A phenylalanine on a helical face of the twitching motility protein PilT stands out at this binding site, with several side chains of a nanobody gathered around it. The structures and binding outcomes described here all come from computation, not measurement.

Target sequence: MVQILAGEKGVGKTKRLIAMANEASKEAKGCVVFIDDDNSRMYDLHYSVRFVDTPKFIMESPQVFKGFVCGILSQNNDIEKVYIDGLNYIMEKINNSEFTEFICQLNDISKETETDFTMIISRKQEELPSEIHPYIIS

Starting nanobody: QVQLVESGGGLVQAGGSLRLSCAASGSISSIFIFGWYRQAPGKQRDFLAVIFIDGSTIYADSVKGRFTISRDNAKNTAYLQMNSLKVEDTAVYYCAAVLLDYSVRAYWGQGTQVTVSS

Backbone model:
Amino acid sequence: MVQILAGEKGVGKTKRLIAMANEASKEAKGCVVFIDDDNSRMYDLHYSVRFVDTPKFIMESPQVFKGFVCGILSQNNDIEKVYIDGLNYIMEKINNSEFTEFICQLNDISKETETDFTMIISRKQEELPSEIHPYIIS
Amino acid sequence: QVQLVESGGGLVQAGGSLRLSCAASGSISSIFIFGWYRQAPGKQRDFLAVIFIDGSTIYADSVKGRFTISRDNAKNTAYLQMNSLKVEDTAVYYCAAVLLDYSVRAYWGQGTQVTVSS
């Protein structure tokens, strides 16, 4: 399952994502992963959440980031849930068609690997393509 | 624990070619991604290309068709073939690598100067 936390840049979405990851880590039988380019987040995460400090050059295109995520999943079959922050750099570089394809590809990966993705997108819901609106949560 | 050393930089005339190498050494199980970046004086570091362990590649639009990334997994070495060089390609060129272990680590080389003269 793919879920999107949409909204303009602010501190509320990051706190909510961290809270979701911490709550999931208490109930998960497998691994919960948190992906971010800001390693200060790890101090707010439960110790059982695996933090992935993502190198900036990985964030250059959605295909590079997708390949990176696939690599992480291939190394650890126990990953159940992935929480993603730090996508603003990608979002600044791609158009709505490219963004829709990126979300569709992540959804395909989610189905194939039985892994849930929840990610922050720093745009208002109305600024996002209608094709991805079913993935948006509050 | 991993060191990256770039080589092959130098002075070349516009329209010429150079081949850069990035040799990885240290305690290496597998390098998942090699990447090439460049930085001109006073500018931010620019993405050029990545190559995954399976040989698949992604290029920045600015260099697509002129630059080719490749790798030799047996030598833990990546290459950047740069053709049809322009004066605006003058920069320090950096190699980067990502290893997929439990901590996921990125490594950078010290860079190699490429200077394209008219």
């Amino acid at each position: 399952m793919v879920q999107i936390l949409a909204g303009e840049k602010g501190v509320g979405k990051t706190k909510r994502l961290i809270a979701m990851a911490n709550e999931a880590s208490k109930e998960a039988k497998g691994c919960v992963v948190f992906i971010d380019d800001d390693n200060s987040r790890m101090y707010d995460l439960h110790y059982s959440v695996r933090f992935v400090d993502t190198p900036k050059f990985i964030m250059e295109s959605p295909q590079v980031f997708k390949g990176f995520v696939c690599g992480i999943l291939s190394q650890n079959n126990d990953i159940e849930k992935v929480y993603i922050d730090g996508l603003n750099y990608i979002m600044e570089k791609i158009n709505n068609s490219e963004f829709t394809e990126f979300i569709c590809q992540l959804n395909d990966i989610s189905k194939e690997t039985e892994t849930d993705f929840t990610m922050i997108i720093s745009r208002k819901q109305e600024e996002l393509p209608s094709e991805i609106h079913p993935y948006i949560i509050s | 624990q991993v060191q990256l050393v770039e080589s092959g930089g130098g002075l070349v005339q516009a329209g010429g070619s150079l081949r850069l190498s990035c040799a990885a050494s240290g305690s290496i199980s597998s390098i998942f991604i090699f990447g090439w970046y460049r930085q001109a004086p006073g500018k931010q570091r620019d993405f050029l290309a990545v190559i995954f362990i399976d040989g698949s590649t992604i290029y920045a639009d600015s260099v697509k068709g002129r630059f080719t990334i490749s790798r030799d997994n047996a030598k833990n070495t990546a290459y950047l073939q740069m053709n049809s060089l322009k004066v605006e390609d003058t920069a320090v060129y950096y190699c980067a690598a990502v290893l997929l272990d439990y901590s996921v680590r990125a490594y950078w080389g010290q860079g190699t100067q490429v200077t394209v003269s008219s």

Numbering runs sequentially along each chain, without an antibody scheme. That phenylalanine, target F57, meets binder Y37, A96, V98 and W108, while all three CDRs touch the target helix spanning Q63 to Q75. Each mutant is made from the current lead, initially the starting nanobody, and compared with it.

Binder F52, in CDR2, rests against target V64 and G67. Would F52N be an upgrade for binding?

Result: No, a large predicted downgrade. The mutant cannot be placed reliably on the target. A small polar amide is probably a poor replacement for a ring covering this nonpolar patch.

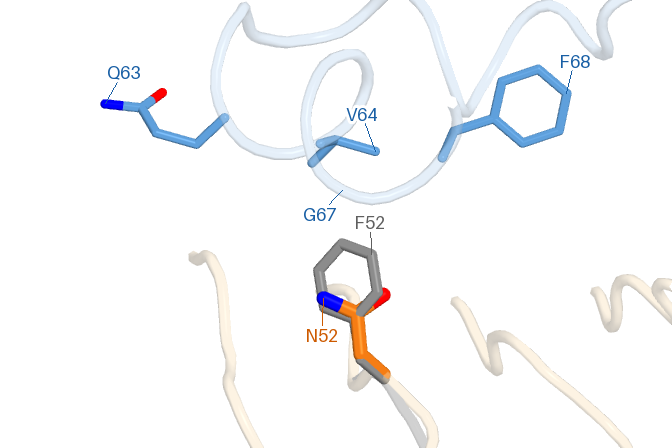
F52N overlaid on the earlier pose near target Q63, V64, G67 and F68, with the old side chain gray, the new one orange and target residues blue. Throughout, dashed lines are the polar contacts of just the one model drawn; some don't hold up in repeat predictions, and the text doesn't count them.

Binder A106, in CDR3, touches target P55. What consequence does A106S have?

Result: Predicted binding becomes stronger, and this mutant becomes the current lead. Serine touches both P55 and F57, and binder R45 gains a salt bridge to target E60, although a few other contacts disappear. No hydrogen bond from the serine appears, so the benefit may come from a subtle resettling of the interface.

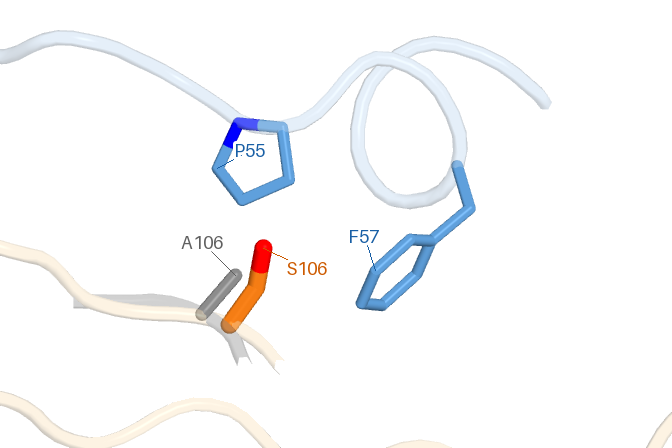
A106S beside target P55 and F57.

Binder F32, in CDR1, now lies against target F68 and G71. Does F32I make the nanobody a weaker binder?

Result: Yes, it is predicted to be weaker. Isoleucine keeps F68 but loses G71. Glycine leaves the helix backbone exposed, and a flat ring may cover it better than a branched chain.

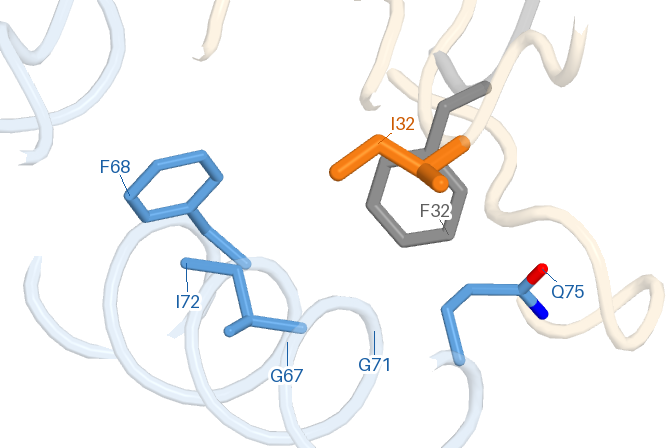
F32I with target G67, F68, G71, I72 and Q75.

Binder V104, in CDR3, nestles among target V52, P55 and F68. What happens to binding with V104G?

Result: Computed binding decreases sharply. Glycine only grazes target D53 and P55. Removing the side chain likely leaves a hydrophobic hollow unfilled and loosens the loop.

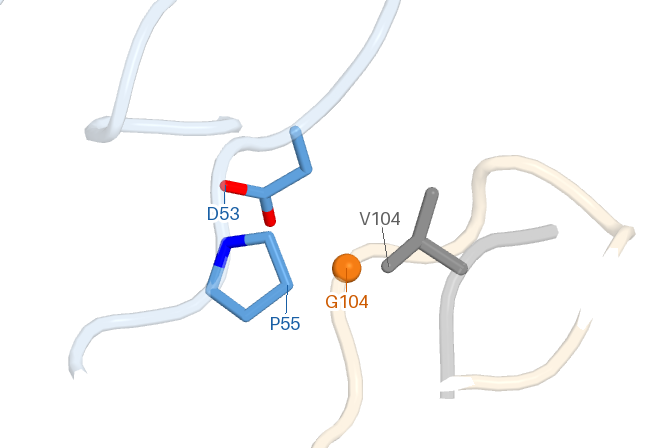
V104G near target D53 and P55, with the old binder overlaid on the new pose.

Binder L100, in CDR3, contacts target I72 and Q75. Does L100A compromise binding?

Result: Yes, severely, according to the prediction. Alanine loses I72 and scarcely reaches Q75, suggesting that a methyl group is too short to bridge to this end of the helix.

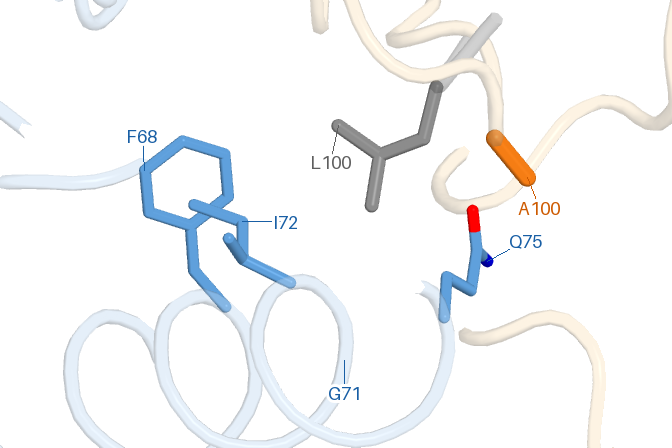
L100A facing target F68, G71, I72 and Q75.

Binder F32 touches target F68 and G71, binder I58 in CDR2 touches Q63 and V64, and binder L100 touches I72 and Q75. Would F32S+I58L+L100W be an upgrade?

Result: No, a major predicted downgrade, with no dependable bound arrangement. Losing the CDR1 ring or crowding the helix with tryptophan could be responsible, but the three effects cannot be separated.

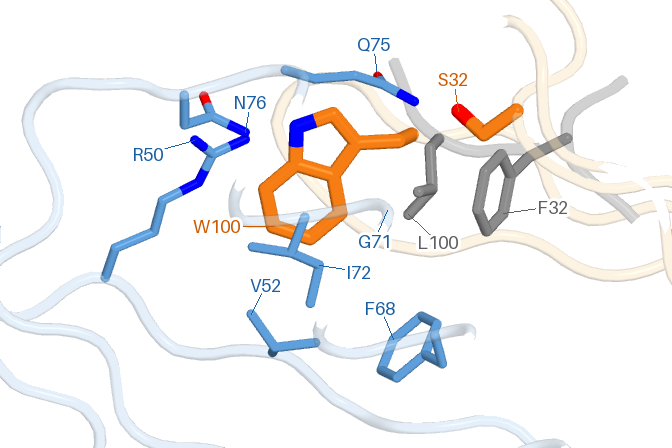
L100W and F32S with target residues including F68, G71, I72 and Q75.

Binder F32 and L100 hold those same contacts, while binder I33, in CDR1, only brushes target I58 and F68. What does F32Y+I33M+L100F do to binding?

Result: Predicted binding is essentially unchanged, and the current lead stays. Tyrosine hydrogen-bonds to the backbone of target G67 and G71, methionine meets target I58, and phenylalanine spans F68, G71, I72 and Q75. Losses elsewhere, including the salt bridge to target E60, may offset these gains.

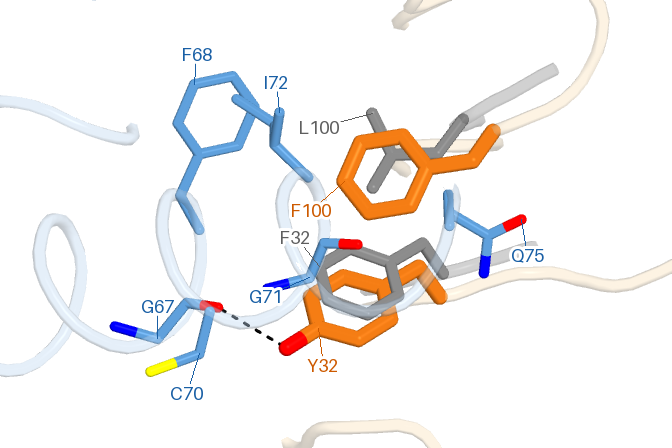
L100F and F32Y along target G67, F68, C70, G71, I72 and Q75.

Binder V50, in CDR2, sits against target V64. Does V50T weaken binding?

Result: Yes, modelled binding is weaker. Threonine has nearly the same shape and still touches V64, so the cost may lie in placing a hydroxyl against a nonpolar side chain. The salt bridge to target E60 also disappears.

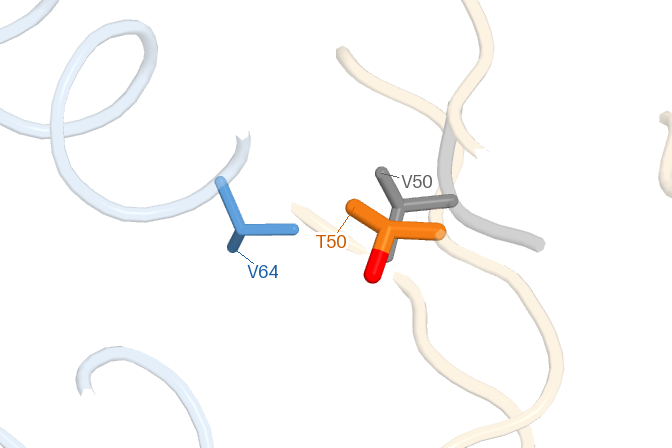
V50T next to target V64.

Binder F32 covers target F68 and G71. If F32L is introduced, what happens to binding?

Result: It is predicted to fall steeply. Leucine touches target G71 and Q75 but gives up F68. Neither aliphatic replacement keeps both of the ring's contacts, which suggests a preference for an aromatic shape, though the contacts do not settle why leucine costs more.

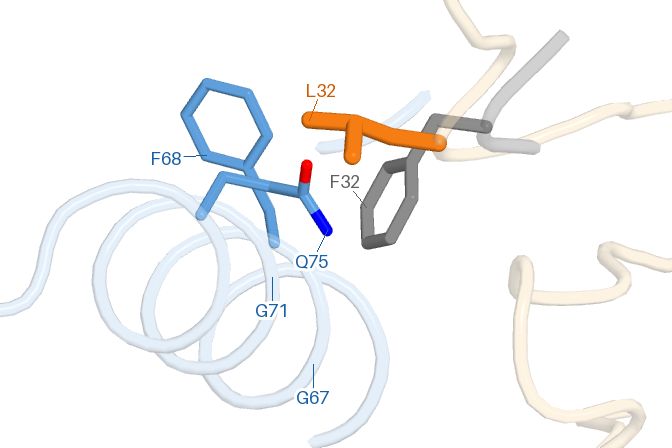
F32L with target G67, F68, G71 and Q75.

In CDR3, binder A96 touches target F57, binder L100 meets I72 and Q75, and binder Y102 skims R50. Does A96V+L100N+Y102I compromise binding?

Result: Yes, the predicted loss is large, and no trustworthy complex emerges. Crowding at F57 and a polar amide beside I72 are plausible causes, but no substitution is isolated.

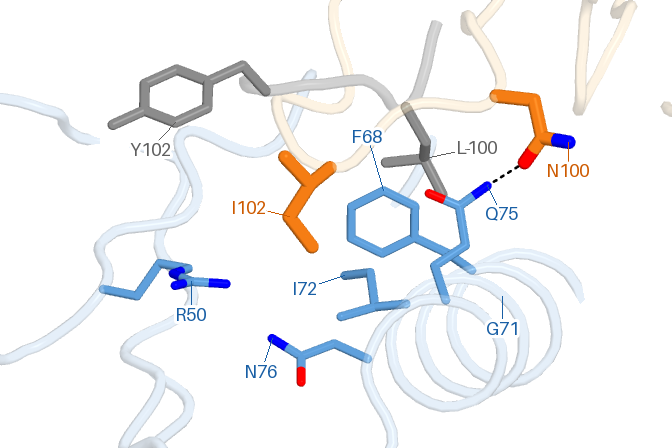
L100N and Y102I with target residues including R50, I72 and Q75.

Binder I58 contacts target Q63 and V64, binder A97 in CDR3 grazes F57, and binder L100 contacts I72 and Q75. Would swapping in I58S+A97V+L100T be an upgrade?

Result: No, a steep downgrade in predicted binding. The nanobody's placement becomes uncertain. Two hydrophobic side chains turn smaller and more polar, which probably erodes packing along the helix, although A97V may contribute too.

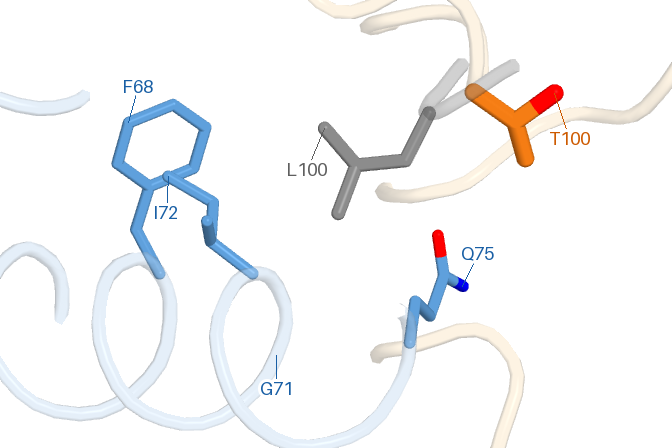
L100T near target F68, G71, I72 and Q75.

Binder I58 leans on target Q63 and V64. What consequence does I58V have?

Result: Computed binding becomes stronger, and I58V joins A106S in the current lead. Valine keeps both contacts, while binder F52 gains target V64 and binder L100 gains F68 and G71. Trimming one carbon while staying hydrophobic may let the nanobody seat more closely.

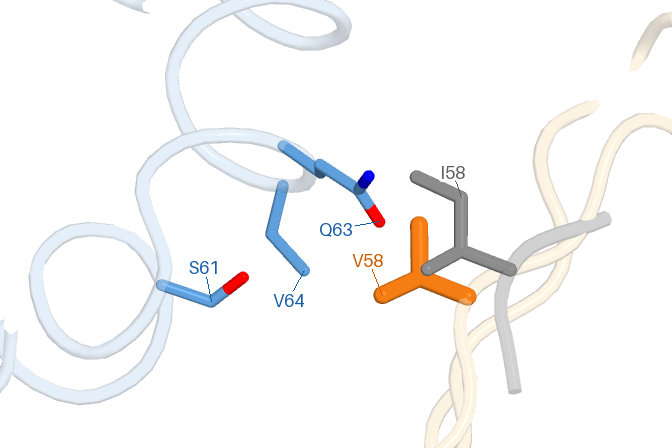
I58V beside target S61, Q63 and V64.

Binder V98, in CDR3, presses against target F57 and I58. Does V98D make a weaker binder?

Result: Yes, far weaker in the prediction, with no convincing docked position. Burying a carboxylate between hydrophobic residues would strip away its water without offering a partner charge, a likely explanation.

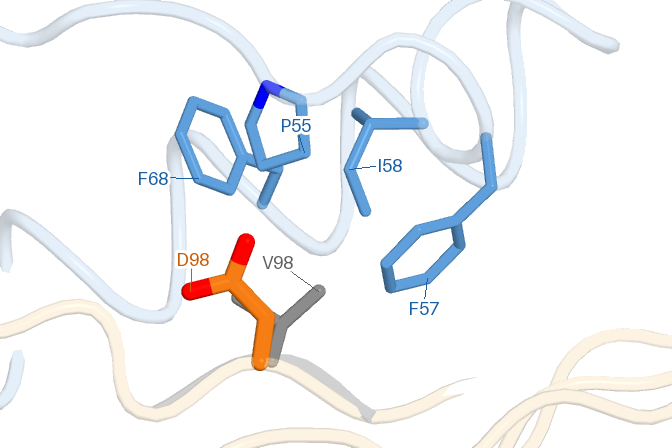
V98D among target P55, F57, I58 and F68.

Binder Y102 makes only glancing contact with target R50. What happens to binding with Y102F?

Result: Predicted binding decreases. Phenylalanine remains just as peripheral, but binder L100 loses its contact with target G71 and its backbone hydrogen bond to Q75. The hydroxyl may help shape the loop; the direct contacts do not explain the loss.

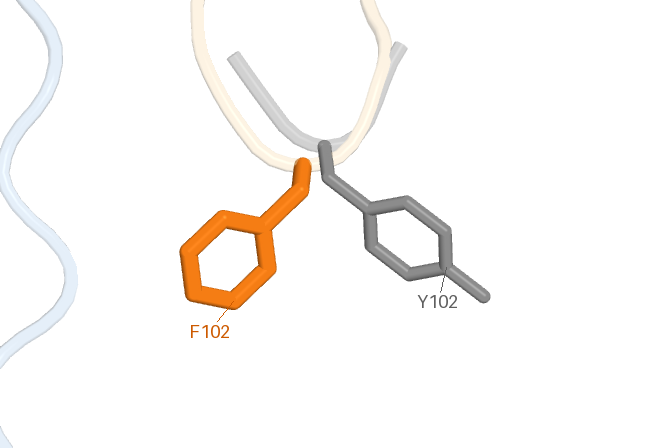
Y102F, with no target residue close enough to be drawn.

Binder F32 touches target F68 and G71, binder V50 touches V64, and binder S106 touches P55 and F57. Does F32Y+V50A+S106Y compromise binding relative to the current lead?

Result: No, it is a predicted improvement, and all three substitutions carry forward. Binder Y106 lies across target D53, P55, F57 and F68 and hydrogen-bonds to the D53 backbone. Binder Y32 keeps G71 and bonds to the backbone of target G67, while binder A50 hardly reaches V64. The tyrosines plausibly help by pairing ring packing with hydrogen bonds, but neither can be credited alone.

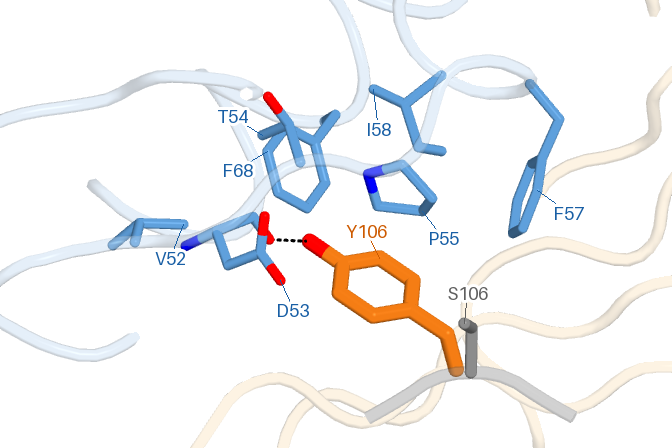
S106Y with target residues including D53, P55, F57 and F68.

Binder I33 now rests on target F68. Would I33L be an upgrade?

Result: No, the prediction is more of a wash, so isoleucine stays. Leucine loses F68 and only brushes target I58 and V64, suggesting that this contact contributes little.

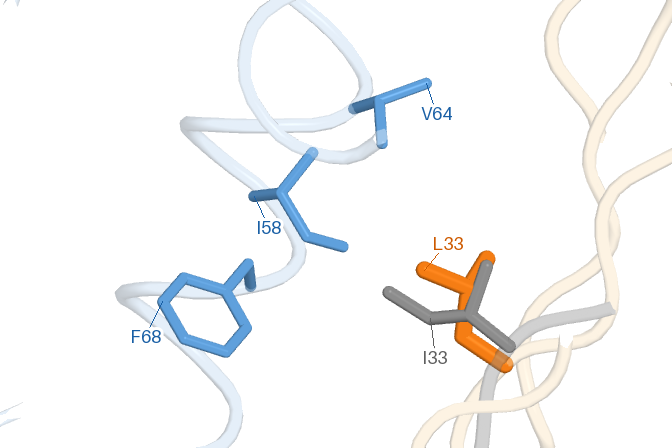
I33L near target I58, V64 and F68.

The best design overall is F32Y+V50A+I58V+A106Y relative to the start. It is predicted to bind far better than the starting nanobody, with moderate confidence in the modelled interface.

Final sequence: QVQLVESGGGLVQAGGSLRLSCAASGSISSIYIFGWYRQAPGKQRDFLAAIFIDGSTVYADSVKGRFTISRDNAKNTAYLQMNSLKVEDTAVYYCAAVLLDYSVRYYWGQGTQVTVSS

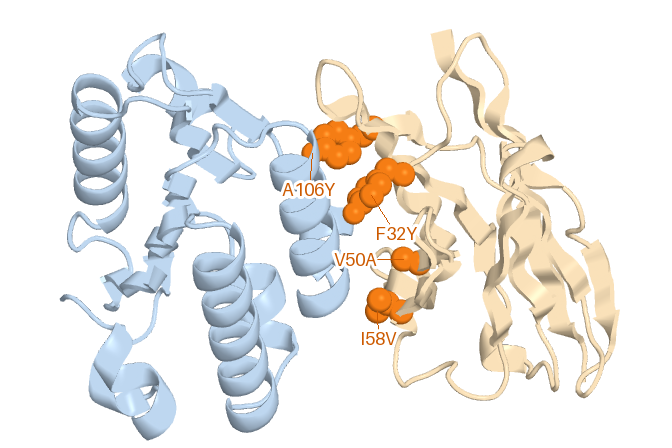
The final complex, with the target pale blue, the binder pale orange and side chains that differ from the start as orange spheres.

For this target, the predictions favor a largely hydrophobic enclosure of F57, supplied by binder Y37, A96, V98, Y106 and W108, with binder V104 against target F68. Along the target helix, they favor aromatic rings at binder positions 32 and 52, a compact valine at 58, a small nonpolar residue at 50 and a substantial hydrophobic side chain at 100. Tyrosines at binder positions 32 and 106 can reach the target backbone, though their support comes from combined substitutions, and tyrosine is preferred to phenylalanine at 102. In the binder, the predictions argue against a negative charge at 98, polar replacements at 50 or 52, aliphatic replacements at 32, and cutting back the side chains at 100 or 104.